Target, a DUF402 domain-containing protein from Streptomyces: MTDRPMELRGFAAALAVRLPGTWTSHYHQHAAYPEQFALGNRVWDLGHVHWAVTQFVLRHDAELNGSHGQRLYVIERPLKPGQFLVTPLQPSVEIDYFDDVDEPSGIAVPGDPARAAAAVARRLLPRYQHALAAVRRNSPTARTGQPAPSTRNTLPLADGLPTRPSSGHAPYLR

Starting design, a 63-residue minibinder: MLEIAKKLLDKIIEKYDKSKKKYEKRQIIRKEFFPLFFIAIIVGDEELKEYLNEKYEKYLKIR

In silico complex, binder last:
């Protein structure tokens, strides 16, 4: 009953609660295999997680939504029961915004949500947030030196992202 | 052996090699190469799947 590996839906929800900042989880059951192909277009790094999406029928996935446009994709690790893969999704912006940006890698994590959250916070989030900042730096709004005059820019705003989360969860991930 | 898929892959590799930006190369992989692999999986063509894996590793892996 409860001694089997945590199911994806429950794992993603438990992970979201444990990550620094505010995160929500969204679980999706695939109606057909082509659904996972469309999601593969959103995986930022063409590494292990993207490869898993191209090599295996996944049947479901989860997405974690964080503040300032942060989005993580979560799947069960193929051929490794009880482990999961977590990877950033690429932001939906113009292709030129990715110029000279190093894609953040996804990681494999243990099935224990507390250990997984520690791994994500330590190994994934810093590189992901650095890459997001680089994408924003390439945006026309950031490149013009515009004095934060409005919120018309749909890219994640910098006004709260690089500082300690307002939710009171300090980033002691180092 | 799927001869049409091989010809399409040759075109994809050519387009990939002509692209100068890393992100453009990545989009070619996502939007043009990945659909061929998807087809191989759907039809269960293991020979095509292995051929695509070989060509990805040799010519399309980000450098």
């Amino acid at each position: 009953m409860t001694d089997r590996p945590m199911e994806l839906r429950g794992f993603a929800a438990a992970l979201a609660v444990r990550l620094p900042g505010t995160w929500t989880s969204h679980y999706h059951q695939h109606a057909a295999y082509p659904e996972q192909f469309a999601l593969g277009n959103r995986v930022w790094d063409l590494g292990h997680v993207h490869w898993a999406v191209t090599q295996f029928v996944l049947r479901h996935d989860a997405e974690l939504n964080g503040s300032h446009g942060q989005r993580l994709y979560v799947i069960e690790r193929p051929l490794k029961p009880g482990q999961f893969l977590v990877t950033p999704l690429q932001p939906s912006v113009e292709i030129d915004y990715f110029d000279d940006v190093d894609e953040p890698s996804g990681i494999a994590v243990p099935g224990d949500p507390a250990r997984a959250a520690a791994a994500v916070a330590r190994r994934l989030l810093p590189r992901y947030q650095h890459a997001l900042a680089a994408v924003r730096r390439n945006s026309p709004t950031a490149r013009t030196g515009q004095p934060a005059p409005s919120t018309r820019n749909t890219l994640p705003l910098a006004d709260g992202l690089p500082t300690r989360p307002s939710s009171g969860h300090a980033p002691y991930l180092r | 052996m799927l001869e049409i898929a091989k010809k399409l892959l040759d075109k994809i590799i050519e387009k990939y090699d002509k692209s100068k930006k890393k992100y453009e190369k990545r989009q070619i992989i996502r939007k043009e190469f990945f659909p061929l692999f998807f087809i191989a999986i759907i039809v269960g063509d293991e020979e095509l799947k292995e051929y695509l894996n070989e060509k990805y590793e040799k010519y399309l892996k980000i450098r």

The site includes target aromatics Y33, F37 and W51, polar N41, H50, T54 and Q55, a loop spanning V43 to G47, and an acidic stretch from D96 to E103. The binder meets it mainly with helix 2, supported by helix 3. All structures here are computed, and every binding outcome is a prediction from a modeled interface, not a measurement.

## Trial 1

Does the binder bind the target better with K31Q/F34T? Yes, it is predicted to bind far better.

Both positions lie in helix 2. Binder K31 has no steady partner, whereas Q31 hydrogen-bonds to target N41. Binder F34 rests against target V53 and T54; the smaller T34 keeps T54 and hydrogen-bonds to H50. Neutral polar groups plausibly suit these polar neighbors, but the pose also shifts, bringing binder K21 into salt bridges with target D96 and D99. Neither mutation can be credited alone, and both are carried forward.

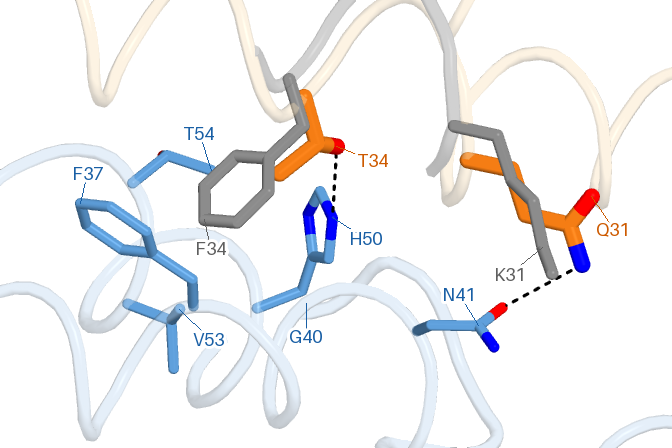
K31Q/F34T near target N41, H50 and T54, with old side chains gray, new ones orange and target residues blue. The close-ups each come from a single predicted structure, whose polar contacts are dashed; the discussion ignores those that don't recur across predictions.

## Trial 2

Will I29M/K49Y let the binder engage the target more strongly? No, predicted engagement is far weaker.

Binder I29 in helix 2 leans on target L46, and K49 in helix 3 hydrogen-bonds to the backbone of target Q55. The variant has no reliable modeled placement, so the cause is unclear.

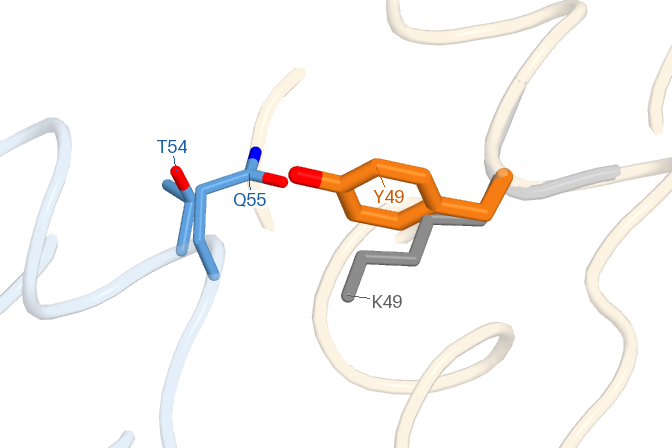
K49Y near target T54 and Q55, with the variant laid onto the earlier pose.

## Trial 3

Following K21G/F37L, how does the binder compare with the running best? It is predicted to bind far worse.

Glycine at binder loop position 21 gives up the salt bridges to target D96 and D99. In helix 2, L37 touches target T54 as phenylalanine does. Binder R30 also loses its salt bridge to target E103, so weaker charge pairing is a plausible cause.

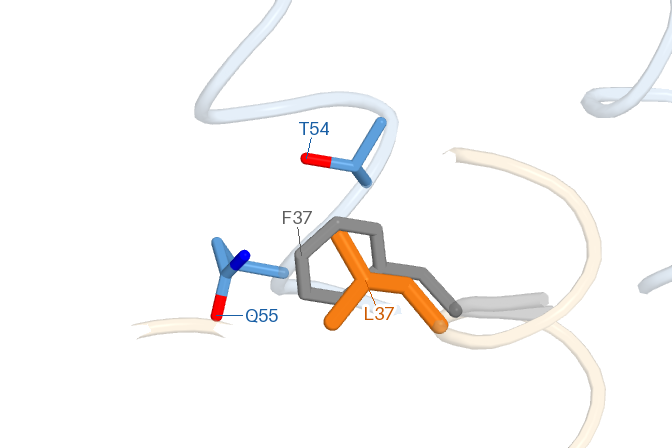
F37L beside target T54 and Q55.

## Trial 4

How would R26K/R30Q change the binder's engagement with the target? It is predicted to weaken it greatly.

Both helix 2 arginines lie against target L46 and pair with E103, and binder R30 also hydrogen-bonds to the backbone of target V43 and W44. The variant finds no dependable pose. Neither lysine nor glutamine has arginine's broad, charged hydrogen-bonding tip, which may matter here.

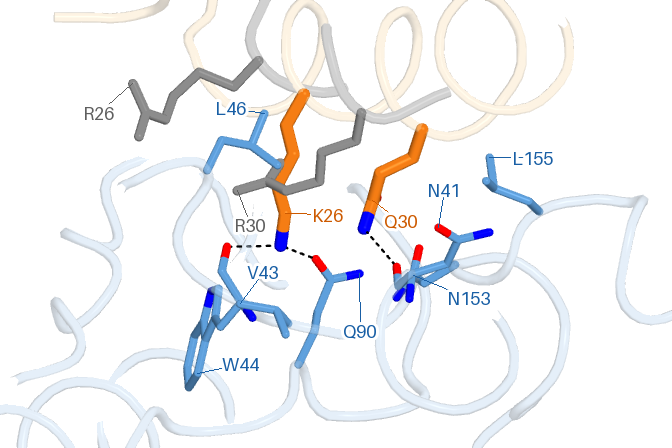
R26K/R30Q near target N41, V43, W44 and L46.

## Trial 5

Is F38L/I41V an improvement or a regression over the running best? A large predicted regression.

In helix 2, binder L38 keeps target F37 but trades V53 for Y33 and P34, while V41 still meets target Y33. Smaller side chains may fill this surface less well, though distant contacts change too, including loss of binder K21's salt bridge to target D96.

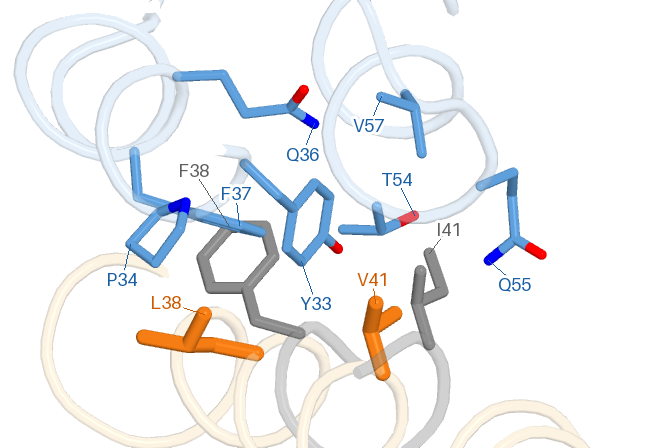
F38L/I41V near target Y33, P34 and F37.

## Trial 6

Does R30Q/N53Y weaken the interaction? Yes, the prediction is far weaker binding.

Binder Q30 hydrogen-bonds to target Q90 but loses arginine's bonds to the V43 and W44 backbone and its salt bridge to E103. In helix 3, Y53 exchanges a hydrogen bond to target Q55 for contact with W51. R30Q is shared with trial 4, making it the likelier culprit.

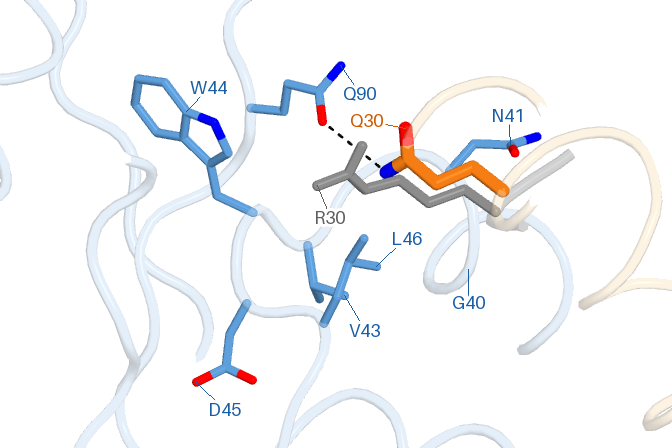
R30Q near target V43, W44, L46 and Q90.

## Trial 7

Does the binder bind better with R26S/F38I? No, it is predicted to bind far worse.

Binder S26 still reaches target L46 and E103, but a hydrogen bond replaces the salt bridge. Binder I38 keeps target F37 and loses V53. The pose shifts and binder R30 also loses its salt bridge, suggesting that charge pairing with target E103 matters.

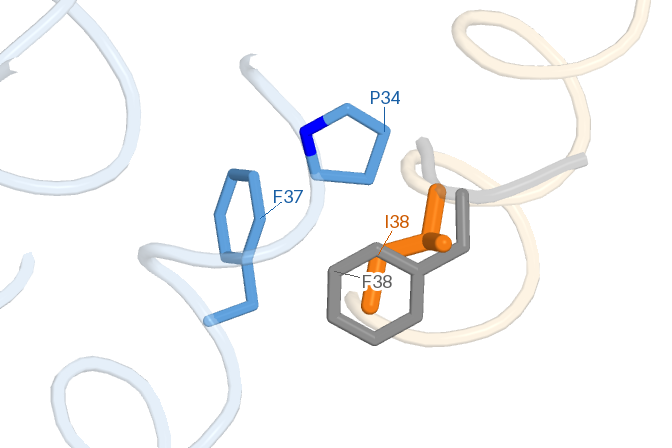
F38I near target P34 and F37, with the old binder laid onto the new pose.

## Trial 8

Will F38N/L60R let the binder engage the target more strongly? Yes, more strongly, by prediction.

Binder N38 stays against target F37 and adds a hydrogen bond to Y33. In helix 3, L60 only grazes target L46, whereas R60 lies along it and hydrogen-bonds to the backbone of L46 and G47. Arginine's reach plausibly suits the loop's carbonyls. Binder Q27 also gains a hydrogen bond to target N41, while T34 loses its bond to target H50. The mutations' separate shares are unknown, and both join the running best.

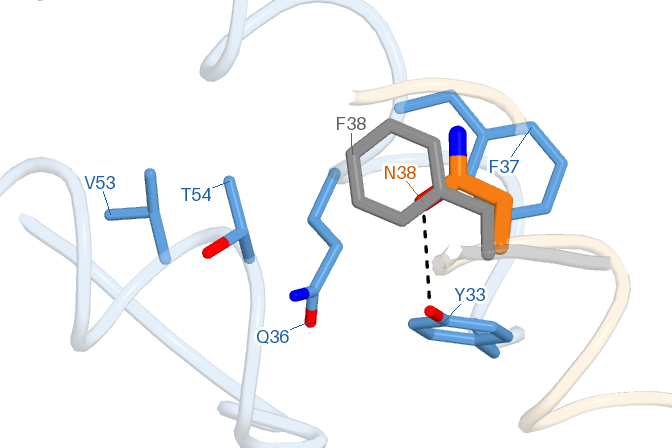
F38N near target Y33 and F37.

## Trial 9

Following I29E/N38K, how does the binder compare with the running best? Its predicted binding is far worse.

Binder E29 still touches target L46 but puts a charge against a nonpolar side chain. Binder K38 hydrogen-bonds to target N41 instead of Y33. The pose shifts and binder R30 loses its salt bridge to target E103. Either new charge could be responsible.

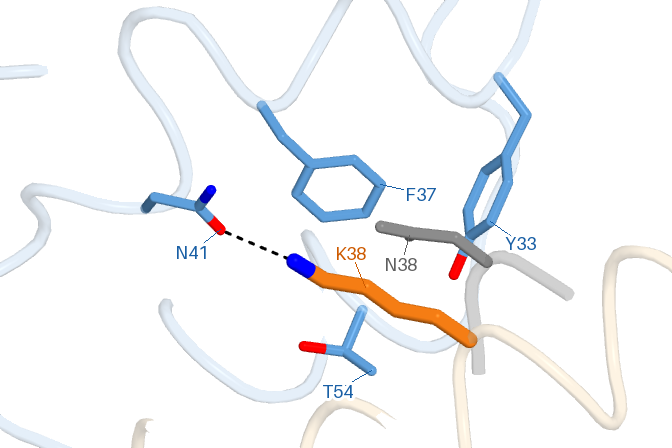
N38K near target Y33, F37 and N41.

## Trial 10

How would N38Y/I42Y change engagement with the target? It greatly weakens modeled engagement.

Binder Y38 hydrogen-bonds to the backbone of target F37 and G40 instead of to Y33. Further along helix 2, Y42 keeps target Y33 but trades F37 for P34. Binder Y56 loses its hold on target W51, so the added bulk may disturb the wider fit.

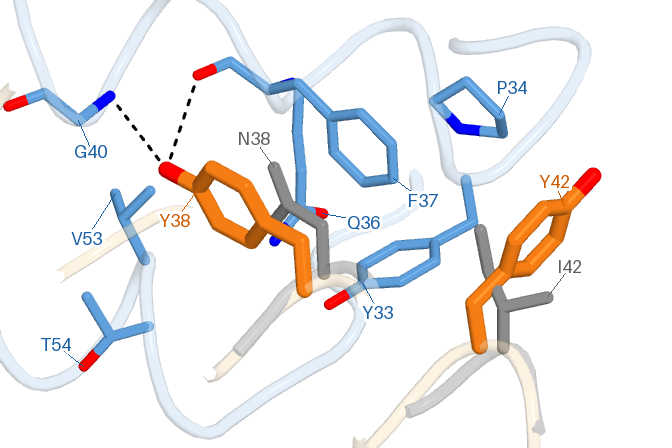
N38Y/I42Y near target Y33, P34, F37 and G40.

## Trial 11

Is Q27A/T34S an improvement or a regression? A predicted regression.

In helix 2, binder A27 still touches target I95 but cannot make glutamine's hydrogen bond to N41. Binder S34 hydrogen-bonds to target H50 but, lacking threonine's methyl group, loses the snug contact with H50 and T54. Either loss could explain the decline.

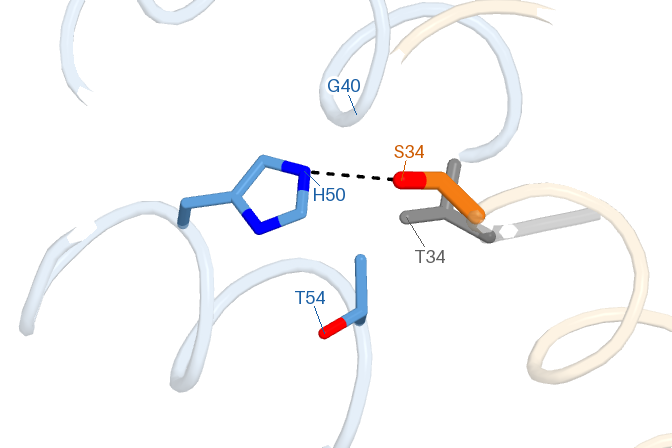
T34S near target H50 and T54.

## Trial 12

Does Q31M/I41V weaken the interaction? Yes, it is predicted to weaken it greatly.

Binder M31 still meets target N41, and V41 still meets target Y33, although binder Q27 loses its hydrogen bond to N41. These modest changes hardly explain so large a drop. I41V also appears in trial 5, again with a partner mutation.

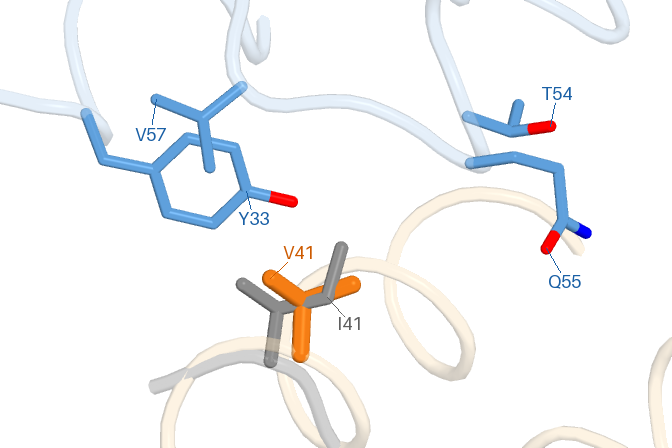
I41V near target Y33 and Q55.

## Trial 13

Does the binder bind better with K22R/I42M? No, predicted binding is about the same.

Binder position 22, in helix 2, only brushes the target's acidic stretch with either side chain. Binder M42 covers target Y33 and F37 just as isoleucine does, consistent with the similar result. The running best stays.

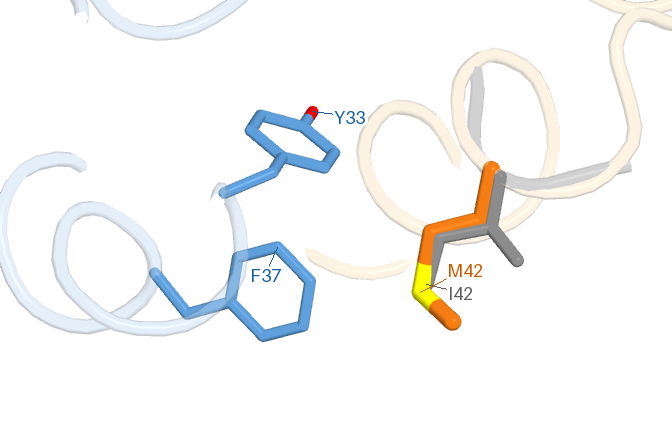
I42M beside target Y33 and F37.

## Trial 14

Will Y23H/I42V let the binder engage more strongly? No, it is expected to engage about as strongly.

In helix 2, binder H23 preserves tyrosine's contacts with target I95 and F98 and adds D99. Binder V42 retains target Y33 and F37. Both smaller side chains seem adequate, but neither is kept.

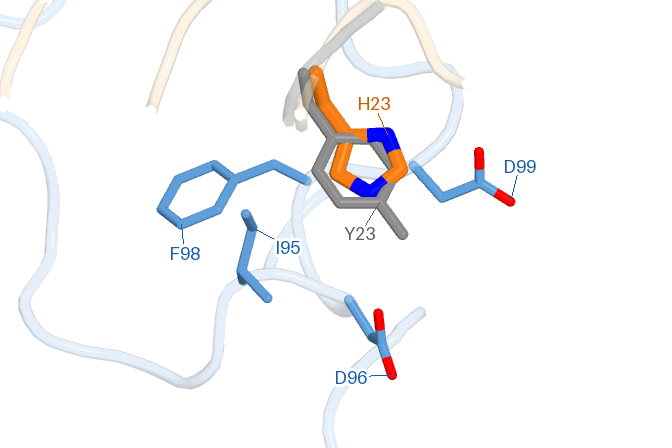
Y23H near target I95, F98 and D99.

## Trial 15

Following R30E/E57D, how does the binder compare with the running best? It is predicted to bind far worse.

No convincing pose emerges. Binder E57 in helix 3 scarcely reaches target W51, so suspicion falls on R30E. Glutamate cannot donate hydrogen bonds to the target's loop backbone and would likely repel target E103.

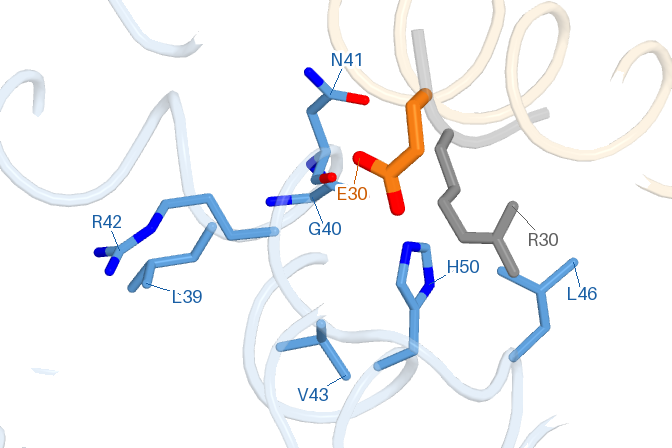
R30E near target N41, V43 and L46, with the variant laid onto the earlier pose.

## Trial 16

How would N38Y/N53R change engagement? It leaves predicted engagement essentially unchanged.

Binder Y38 rests against target Y33 and F37 without asparagine's hydrogen bond, and R53 loses the hydrogen bond to target Q55. Aromatic contact may compensate. Since tyrosine is tolerated here, I42Y or the pairing of tyrosines is the likelier problem in trial 10. The running best stays.

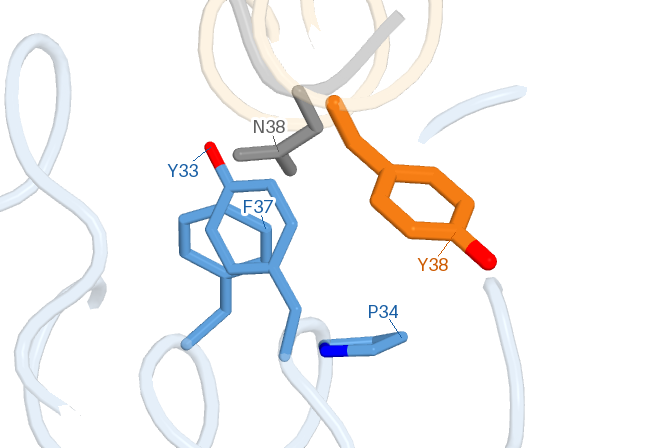
N38Y near target Y33, P34 and F37.

## Trial 17

Is R30F/N38E an improvement or a regression? A large predicted regression.

The variant cannot be placed with confidence. Binder F30 has neither arginine's charge nor its hydrogen-bond donors, and E38 would bring a charge beside target Y33 and F37. Both may contribute.

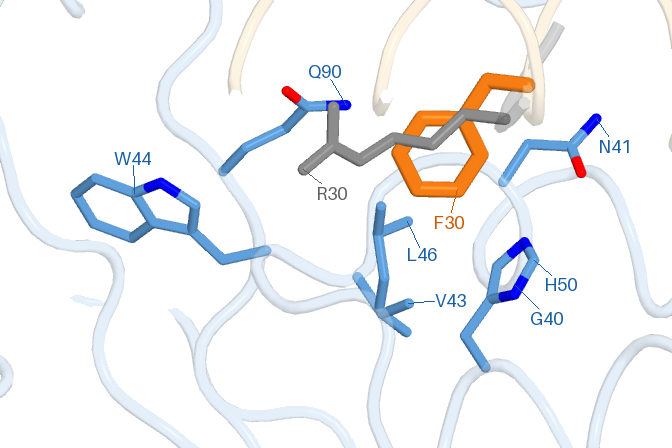
R30F near target N41, V43, W44 and L46.

## What the target wants

The overall best comes from trial 8, carries K31Q/F34T/F38N/L60R, and is predicted to bind far better than the start, with a confidently modeled interface.

Final design: MLEIAKKLLDKIIEKYDKSKKKYEKRQIIRQEFTPLFNIAIIVGDEELKEYLNEKYEKYRKIR

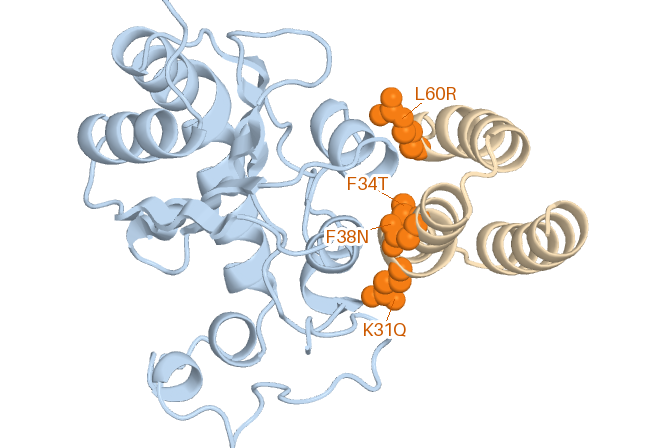
The final complex, with the target pale blue, the binder pale orange and side chains that differ from the start as orange spheres.

The predictions favor binder arginines around the target's V43 to G47 loop: R30 and R60 bond to its backbone, R26 and R30 pair with target E103, and R63 pairs with target D45. Every variant replacing R26 or R30 is predicted to bind far worse, though each carries another mutation.

In the middle, they favor neutral polar side chains: binder Q27 and Q31 at target N41, T34 at target H50 and T54, and N38 at target Y33, where tyrosine can also serve. Binder I29 against target L46 and I41 against target Y33 are best left alone, as are K49 at target Q55 and Y56 at target H50 and W51. Binder positions 22, 23 and 42 appear to accept conservative changes.

Judging from paired mutations, the predictions argue against removing binder K21, placing charges at binder positions 29 or 38, shortening 27, 34 or 41, or putting a bulky ring at 42.